# Reading a nanobody interface on 3-deoxy-manno-octulosonate cytidylyltransferase

A tyrosine on a β strand marks this site on 3-deoxy-manno-octulosonate cytidylyltransferase from Clostridia, offering a ring for packing and a hydroxyl for hydrogen bonding. The binder is a 124-residue nanobody. All structures here are computed, and every effect on binding is judged from those models, not measured.

Target sequence, possibly only part of the enzyme: MKIIGVIPARYSSSRLPGKPLADIFGKPMIWRVYQQVSQVKSFDEIYVATDDDRIEAVCKQYHMPVLMTGRDTPNHIHRVVVSNSL

Starting nanobody: QVQLQESGGGLEQAGDSLRLSCAASGLTSSTRPSGWFRQAPGKEREFVAYITSVFGSTYYTNSVKGRFTISRDNAKNTVYLQMNSLKPEDTAVYYCARARNGRPLTSVNDDDYWGQGTQVTVSS

In silico complex, binder last:
Amino acid sequence: MKIIGVIPARYSSSRLPGKPLADIFGKPMIWRVYQQVSQVKSFDEIYVATDDDRIEAVCKQYHMPVLMTGRDTPNHIHRVVVSNSL
Amino acid sequence: QVQLQESGGGLEQAGDSLRLSCAASGLTSSTRPSGWFRQAPGKEREFVAYITSVFGSTYYTNSVKGRFTISRDNAKNTVYLQMNSLKPEDTAVYYCARARNGRPLTSVNDDDYWGQGTQVTVSS
Repeated sequence: MKIIGVIPARYSSSRLPGKPLADIFGKPMIWRVYQQVSQVKSFDEIYVATDDDRIEAVCKQYHMPVLMTGRDTPNHIHRVVVSNSL
Repeated sequence: QVQLQESGGGLEQAGDSLRLSCAASGLTSSTRPSGWFRQAPGKEREFVAYITSVFGSTYYTNSVKGRFTISRDNAKNTVYLQMNSLKPEDTAVYYCARARNGRPLTSVNDDDYWGQGTQVTVSS
């Protein structure tokens, strides 16, 4: 059984548009969140899930695995654990 | 016990292509990222490329984007690095790695699985 961590990140959240890309001491907030989730040793892989090309581009810049929602589908042998969204 | 063995290194001229292979034995799980690092003389081992296990997504250091392609053959438990448009700056010992946990293979972690390295030399 594979255990996948998923960090949901949307550009147009109701509270703060662009929040996942906000600069926190020289790094995007999504990068900071990814580092914290990476401390969970039980995840086999960790992905950011987003619907926005800007968030995807930043994830690729920082080499953080990213899934575009609606296009990338986990297969049935995976267990997905969703962290708090941004 | 896990063993990773690189192959395909050699001497090339600038502009040429070379394909590295990394065969894994003793590790049957394909649940973790696989990747390549390199170490030039006098420098620290640096990230080159990695590929994720679940979706096969690929990630590259900036200096190799557009020139190098990482891929894997799960049936052979083998990871490849296709290196096109080689430059003298690509001269290094290339190491393959397999992640022990779910972190991206973008920094050296002694807890990961490592091969012994294969030399790539690119002359001008």

Numbering is sequential along each chain, with no antibody scheme. The tyrosine is target Y47, and the binder's CDR2 loop lies along its strand, hydrogen bonding through the backbone to target E45 and Y47. CDR1 meets target K2, D44 and E45, while CDR3 reaches target Y34, F43 and H63.

Mutations are always in the binder. Each variant is built on, and compared with, the working design, the best one so far.

## CDR2 and the target strand

Computationally, the variant carrying T52S and S53H binds less favorably than the starting design. Binder T52 hydrogen bonds to target Y47 and packs against P65, while the backbone of binder S53 bonds to target E45. Serine keeps the hydroxyl but gives up a methyl group, which may matter for packing. The variant has no reliable pose, so its contacts cannot be read.

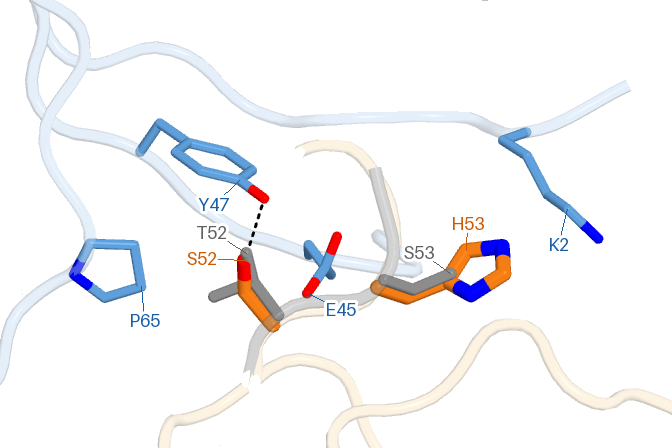
T52S and S53H near target K2, E45, Y47 and P65, with old side chains gray, new ones orange and target residues blue. Dashes in these pictures mark polar contacts in a single prediction; the text counts only contacts that most of the models share.

Together, R32K, P33Q, Y50R and G102S seem to hurt predicted binding. They alter the binder's salt bridge to target D44, its packing on E45, its tyrosine against H63 and P65, and the glycine that bonds to the F43 backbone. The model cannot place this variant with confidence, and no one mutation can be blamed.

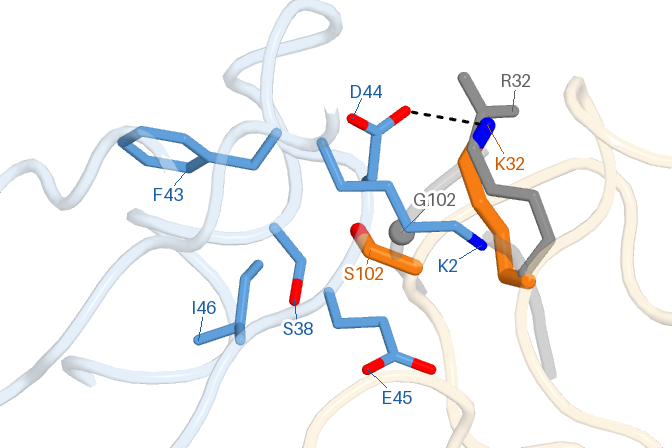
G102S and R32K near target F43, D44 and E45.

With Y50H and G102N introduced, predicted affinity falls, again without a dependable pose. Histidine is shorter than binder Y50 and may not reach the backbone of target H63, though the change at 102 could equally be responsible.

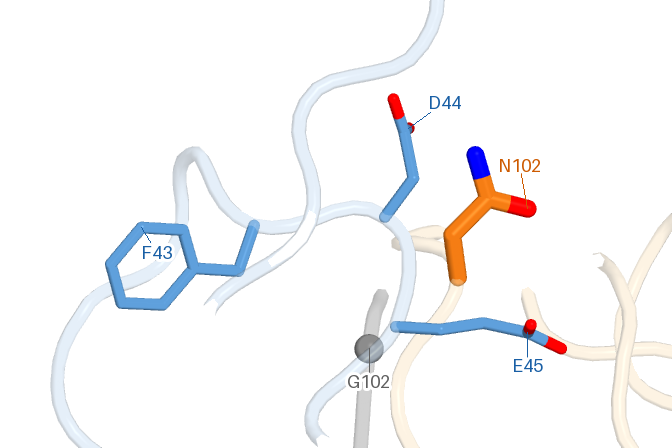
G102N, laid onto the earlier design's pose, beside target F43, D44 and E45.

After P33R, V54T, F55G and S57L, modelled binding is worse than that of the working design. Binder V54 normally rests on target I4 and E45, and binder F55 on target Y47, L67 and P74. A more polar threonine and a bare glycine plausibly strip away that hydrophobic cover, but no clear complex emerges to confirm it.

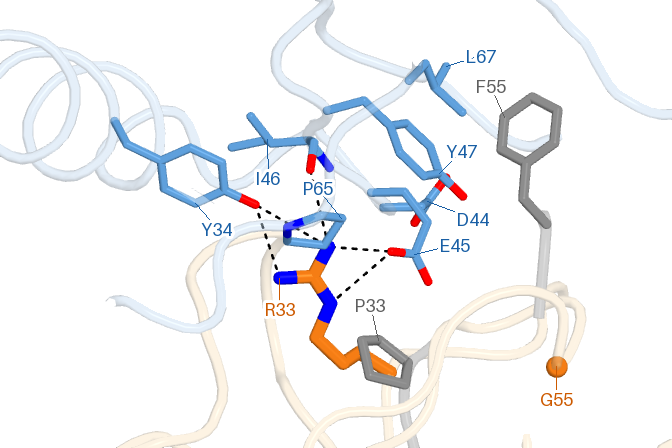
P33R and F55G with target Y34, E45, Y47 and L67.

If T31I, T52S, F55L and Y59I were made, binding would be expected to suffer. Two binder rings disappear, including Y59, which lies on target H63, M64 and P65 and bonds to the V66 backbone. Aliphatic replacements offer neither a flat face nor a hydroxyl. The pose is uncertain, so this explanation is an inference.

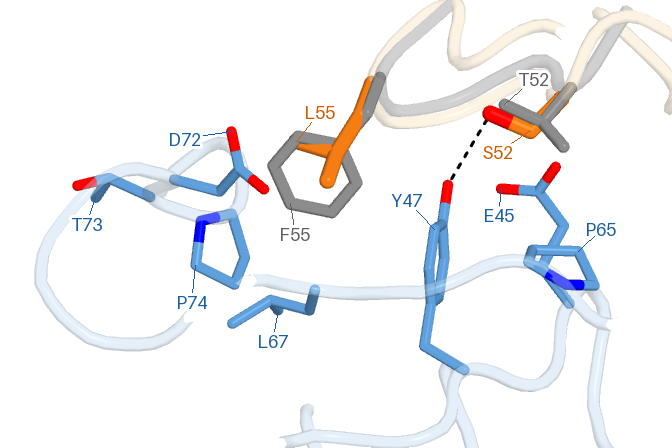
F55L and T52S near target Y47, P65, L67 and P74.

In the computation, the variant with V54S, F55G, R103P and T106S binds less well and finds no convincing position. Binder R103 only grazes target S38, and binder T106 packs on target H63. The likelier cost is the loss of nonpolar bulk at binder 54 and 55.

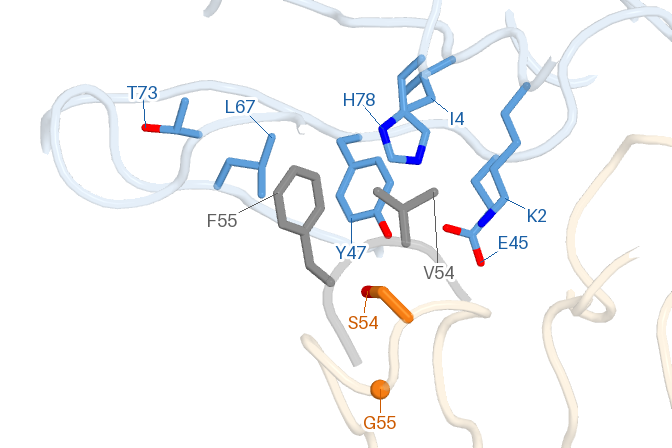
V54S and F55G, laid onto the earlier design's pose, near target I4, E45, Y47 and L67.

The set Y50K, T52D, S53N and F55V appears to weaken predicted binding, and its placement is unresolved. It removes two binder rings and puts a carboxylate where T52 meets target Y47 and P65. Burying that charge near target E45 could be costly.

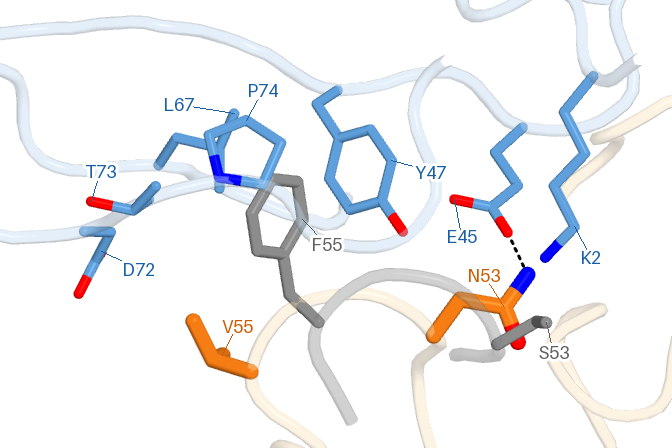
F55V and S53N near target K2, E45, Y47 and L67.

With T52S, V54M and N101Y in place, computed affinity drops. Binder N101 only brushes target K41, F43 and D44, and there is no trustworthy model of what tyrosine does there. Every variant with T52S has fared worse, which casts suspicion on it, although it is never tested alone. The starting sequence remains the working design.

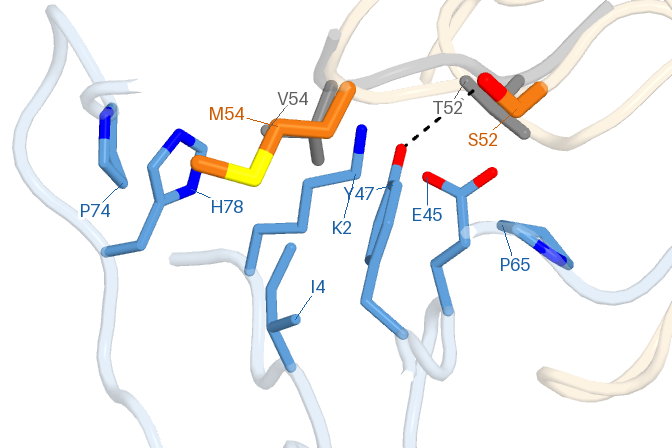
V54M and T52S near target I4, E45, Y47 and P65.

## The K2 edge and the patch around L67

Following T31R, P33I and F55W, predicted binding is on par with the working design, which is retained. Binder W55 still covers target Y47 and L67, touching T73 instead of P74, and binder I33 still packs on target E45. Binder R31 bonds through its backbone to target K2 but brings like charges together. Binder S53 and R103 gain hydrogen bonds, while the salt bridge to target D44 and the bond to F43 vanish. Gains and losses may cancel.

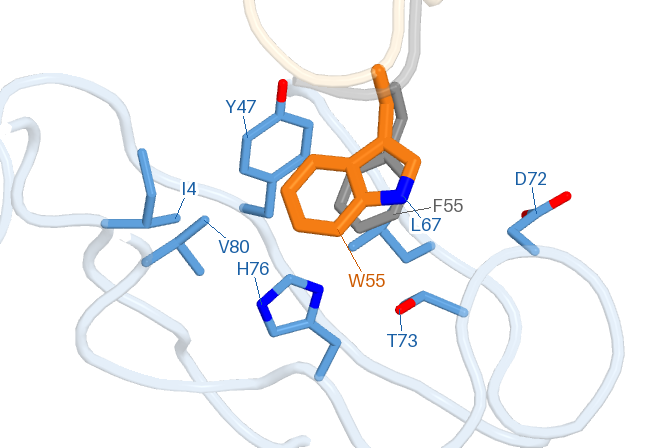
F55W beside target Y47, L67 and T73.

Were T31K, V54S and F55G made, predicted binding would probably be compromised. No credible pose is found. Lysine could repel target K2, but arginine is tolerated at that position, so the pared-down CDR2 tip is the stronger suspect.

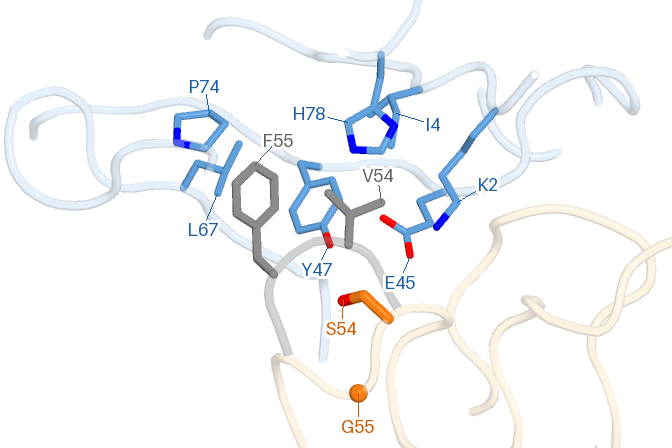
V54S and F55G near target I4, Y47, L67 and P74.

Computationally, a binder carrying S30Q, V54M and F55Y binds comparably to the working design and does not replace it. Binder M54 reaches target I4, Y47 and I77 and keeps the backbone bond to E45. Binder Y55 stays on target Y47 and L67 but loses its backbone bond and the P74 contact, while binder Q30 hardly reaches target K2. Methionine can evidently fit at 54, which points toward T52S or N101Y in the earlier V54M variant.

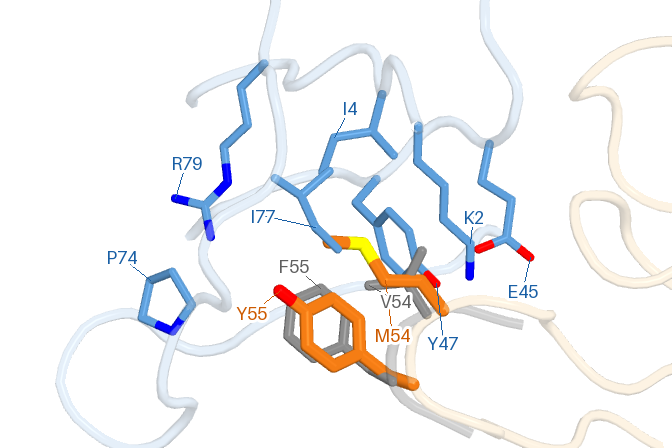
F55Y and V54M near target I4, E45, Y47 and I77.

Taken together, S53Y, R103Y and T106L seem not to matter for predicted binding, and none is kept. Binder Y53 adds packing on target K2 and preserves the bond to E45, which needs only the backbone. Binder Y103 stays at the fringe of target S38. Binder L106 packs on target H63 as threonine does, though binder Y50 loses its packing there.

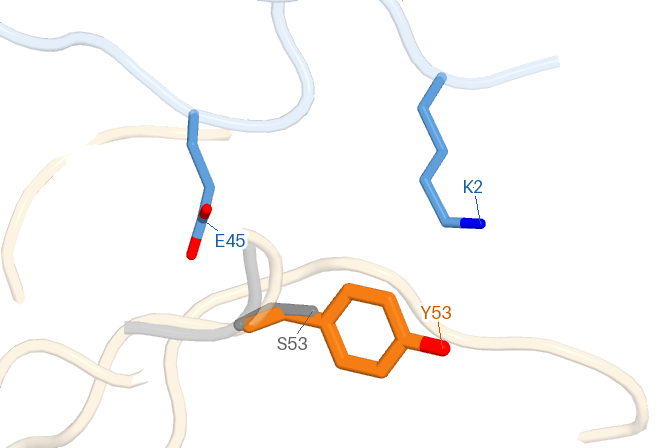
S53Y beside target K2 and E45.

## From D44 across to Y34 and P65

With S30A, P33Q, P104L and T106N introduced, modelled affinity holds steady, so the working design stands. Binder L104 extends from target Y34 to H63, M64 and P65, and binder N106 hydrogen bonds to target H63 and the Y62 backbone. Binder Q33 keeps the packing on target E45, and binder A30 makes no lasting contact. The richer interface does not translate into a predicted gain.

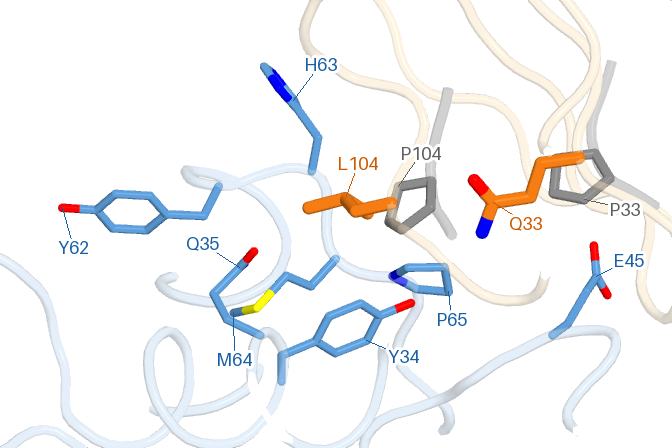
P104L and P33Q with target Y34, E45, H63, M64 and P65.

After T31S and F55Y, predicted binding is better than that of the working design. Binder S31 still packs on target K2 and D44 and adds a hydrogen bond to D44. Binder Y55 reproduces phenylalanine's contacts with target Y47, L67 and P74. The new bond may explain the gain, but the mutations are not separated. Both enter the working design.

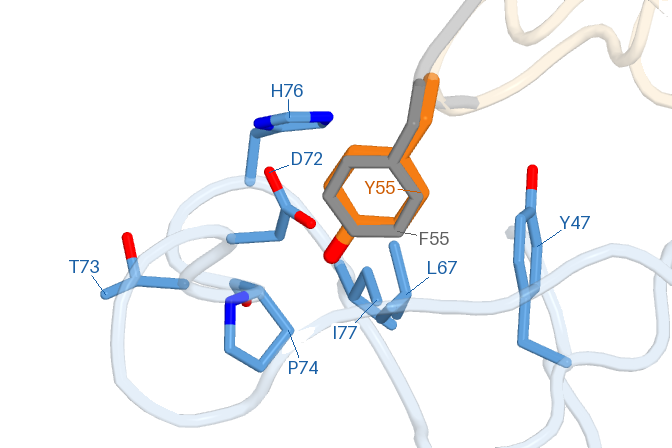
F55Y beside target Y47, L67 and P74.

If Y55F, S57L and P104I were made, binding would be expected to improve greatly. Binder S57 scarcely reaches target Y47, whereas leucine packs on both Y47 and P65, plausibly shielding a hydrophobic surface. Binder F55 and I104 keep their predecessors' contacts. The gain comes despite losing the binder's S31 hydrogen bond, its F47 packing on target H63 and its Y50 packing on target P65. S57L also appears in a weaker variant lacking the ring at 55, so its value may depend on context. All three mutations are carried forward.

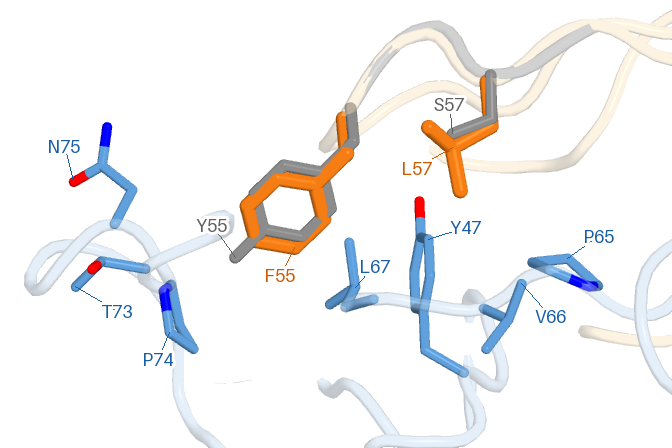
Y55F and S57L near target Y47, P65, V66 and L67.

Computationally, the variant carrying S31K, Y59R and G102M binds far less favorably, and it is set aside. Binder R59 gives up tyrosine's contacts with target P65 and V66 and turns to target K60, bonding to its backbone but approaching its positive charge. Binder M102 trades the backbone bond to target F43 for packing on E45 and I46, and binder K31 lies against target K2 and D44. Repulsion and lost packing at 59 are a plausible cause.

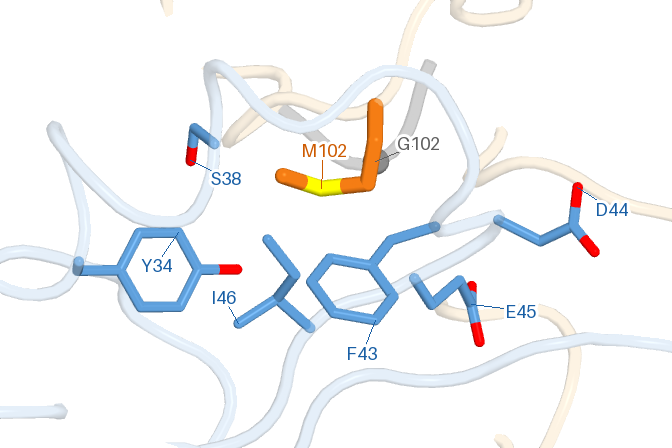
G102M among target F43, D44, E45 and I46.

## Either side of E45

The combination P33R, V54S and F55G seems to hurt predicted binding severely, and it is not kept. Binder R33 makes a salt bridge with target E45 and hydrogen bonds to Y34 and the I46 backbone. Yet binder S54 loses the packing on target I4 and H78 and the backbone bond to E45, binder G55 has no steady contact, and binder T52 releases target Y47. New polar contacts apparently cannot pay for detaching the CDR2 tip.

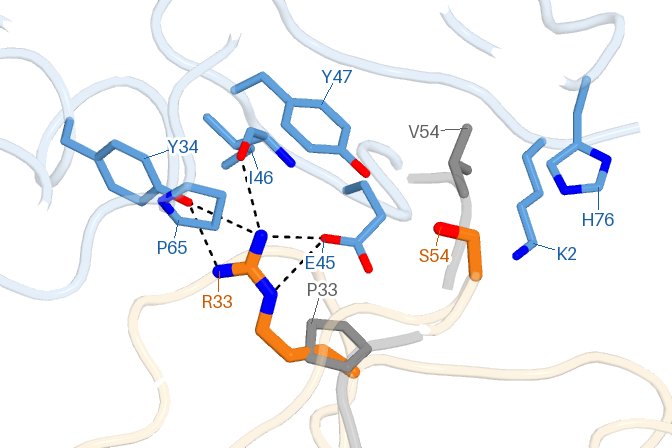
P33R and V54S with target K2, Y34, E45, I46 and Y47.

With S53T, L57P, R100S and G102Y introduced, predicted affinity falls steeply, leaving the working design unchanged. Proline removes the leucine that covers target Y47 and P65 and may distort CDR2, while tyrosine may be too large beside target F43. Binder R100 has no regular target contact to lose. Without a well-defined complex, these remain guesses.

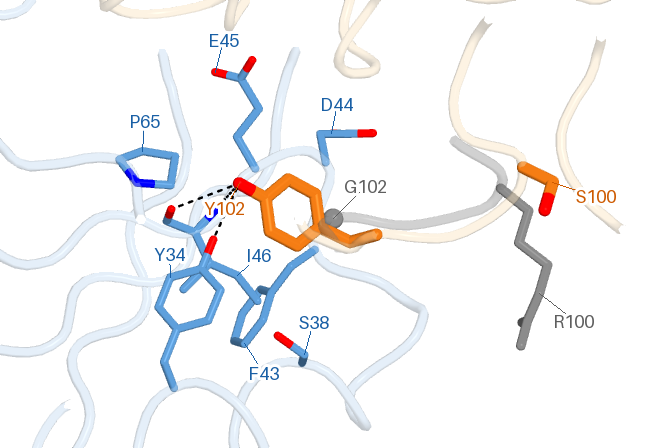
G102Y and R100S near target Y34, F43, D44 and E45.

After S53A, V54I, G56L and G102P, computed binding is better than that of the working design. Binder A53 and I54 keep their backbone bonds to target E45, and I54 packs on target K2, I4 and E45. Binder P102 exchanges glycine's backbone bond for packing on target K41, F43 and I46, while binder L56 stays clear of the target. Binder R32 also gains bonds to the backbone of target F43 and D44, and binder I104 reaches target H63. Closer packing may be the reason, and all four mutations are kept.

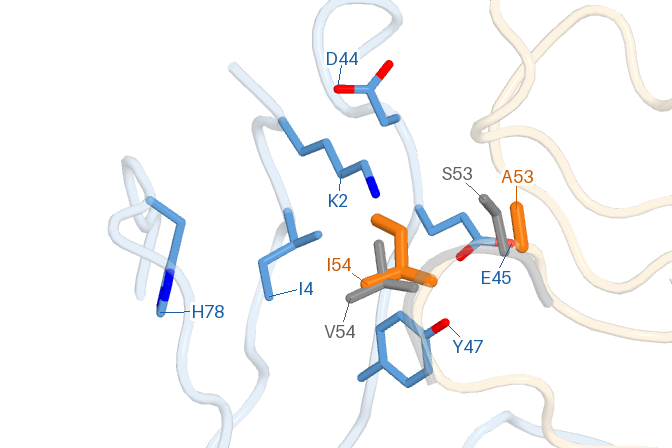
V54I and S53A near target K2, I4, E45 and Y47.

## What the site asks of a binder

This variant is the best overall, differing from the start by T31S, S53A, V54I, G56L, S57L, G102P and P104I. Its predicted binding is far better than the starting design's, though confidence in the modelled interface is only moderate.

Final nanobody: QVQLQESGGGLEQAGDSLRLSCAASGLTSSSRPSGWFRQAPGKEREFVAYITAIFLLTYYTNSVKGRFTISRDNAKNTVYLQMNSLKPEDTAVYYCARARNPRILTSVNDDDYWGQGTQVTVSS

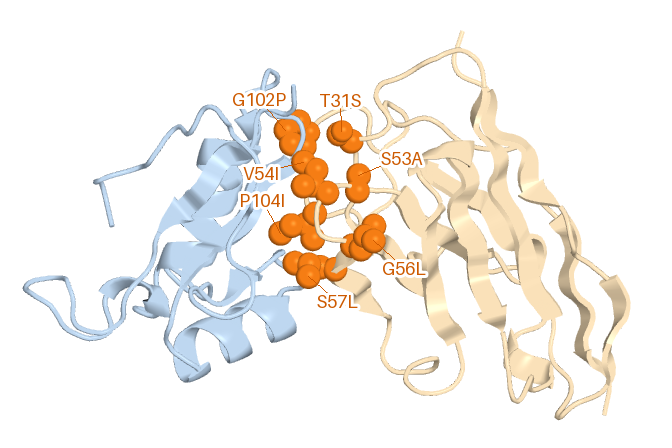
The whole final complex, with the target pale blue, the binder pale orange and side chains that differ from the start as orange spheres.

The predictions favor a CDR2 that bonds through its backbone to target E45 and Y47 and covers the nonpolar surface around them. That means a hydrophobic residue at binder 54 against target I4, an aromatic ring at binder 55 against target Y47 and L67, and leucine at binder 57 against target Y47 and P65. They also favor keeping binder Y50, T52 and Y59, which add hydrogen bonds across the surface from target Y47 to H63. Every variant replacing one of these fares worse, though always alongside other mutations.

At the edges, the models favor binder S31 and R32 beside target D44, proline at binder 102 against target F43, and isoleucine at binder 104 against target Y34. Binder positions 33, 53 and 106 accept some variety. The predictions argue against shrinking 54 and 55 together, placing a positive charge at 59, and using bulky residues at 102. Across these variants, extra polar contacts do not appear to make up for uncovering the hydrophobic patch around target Y47.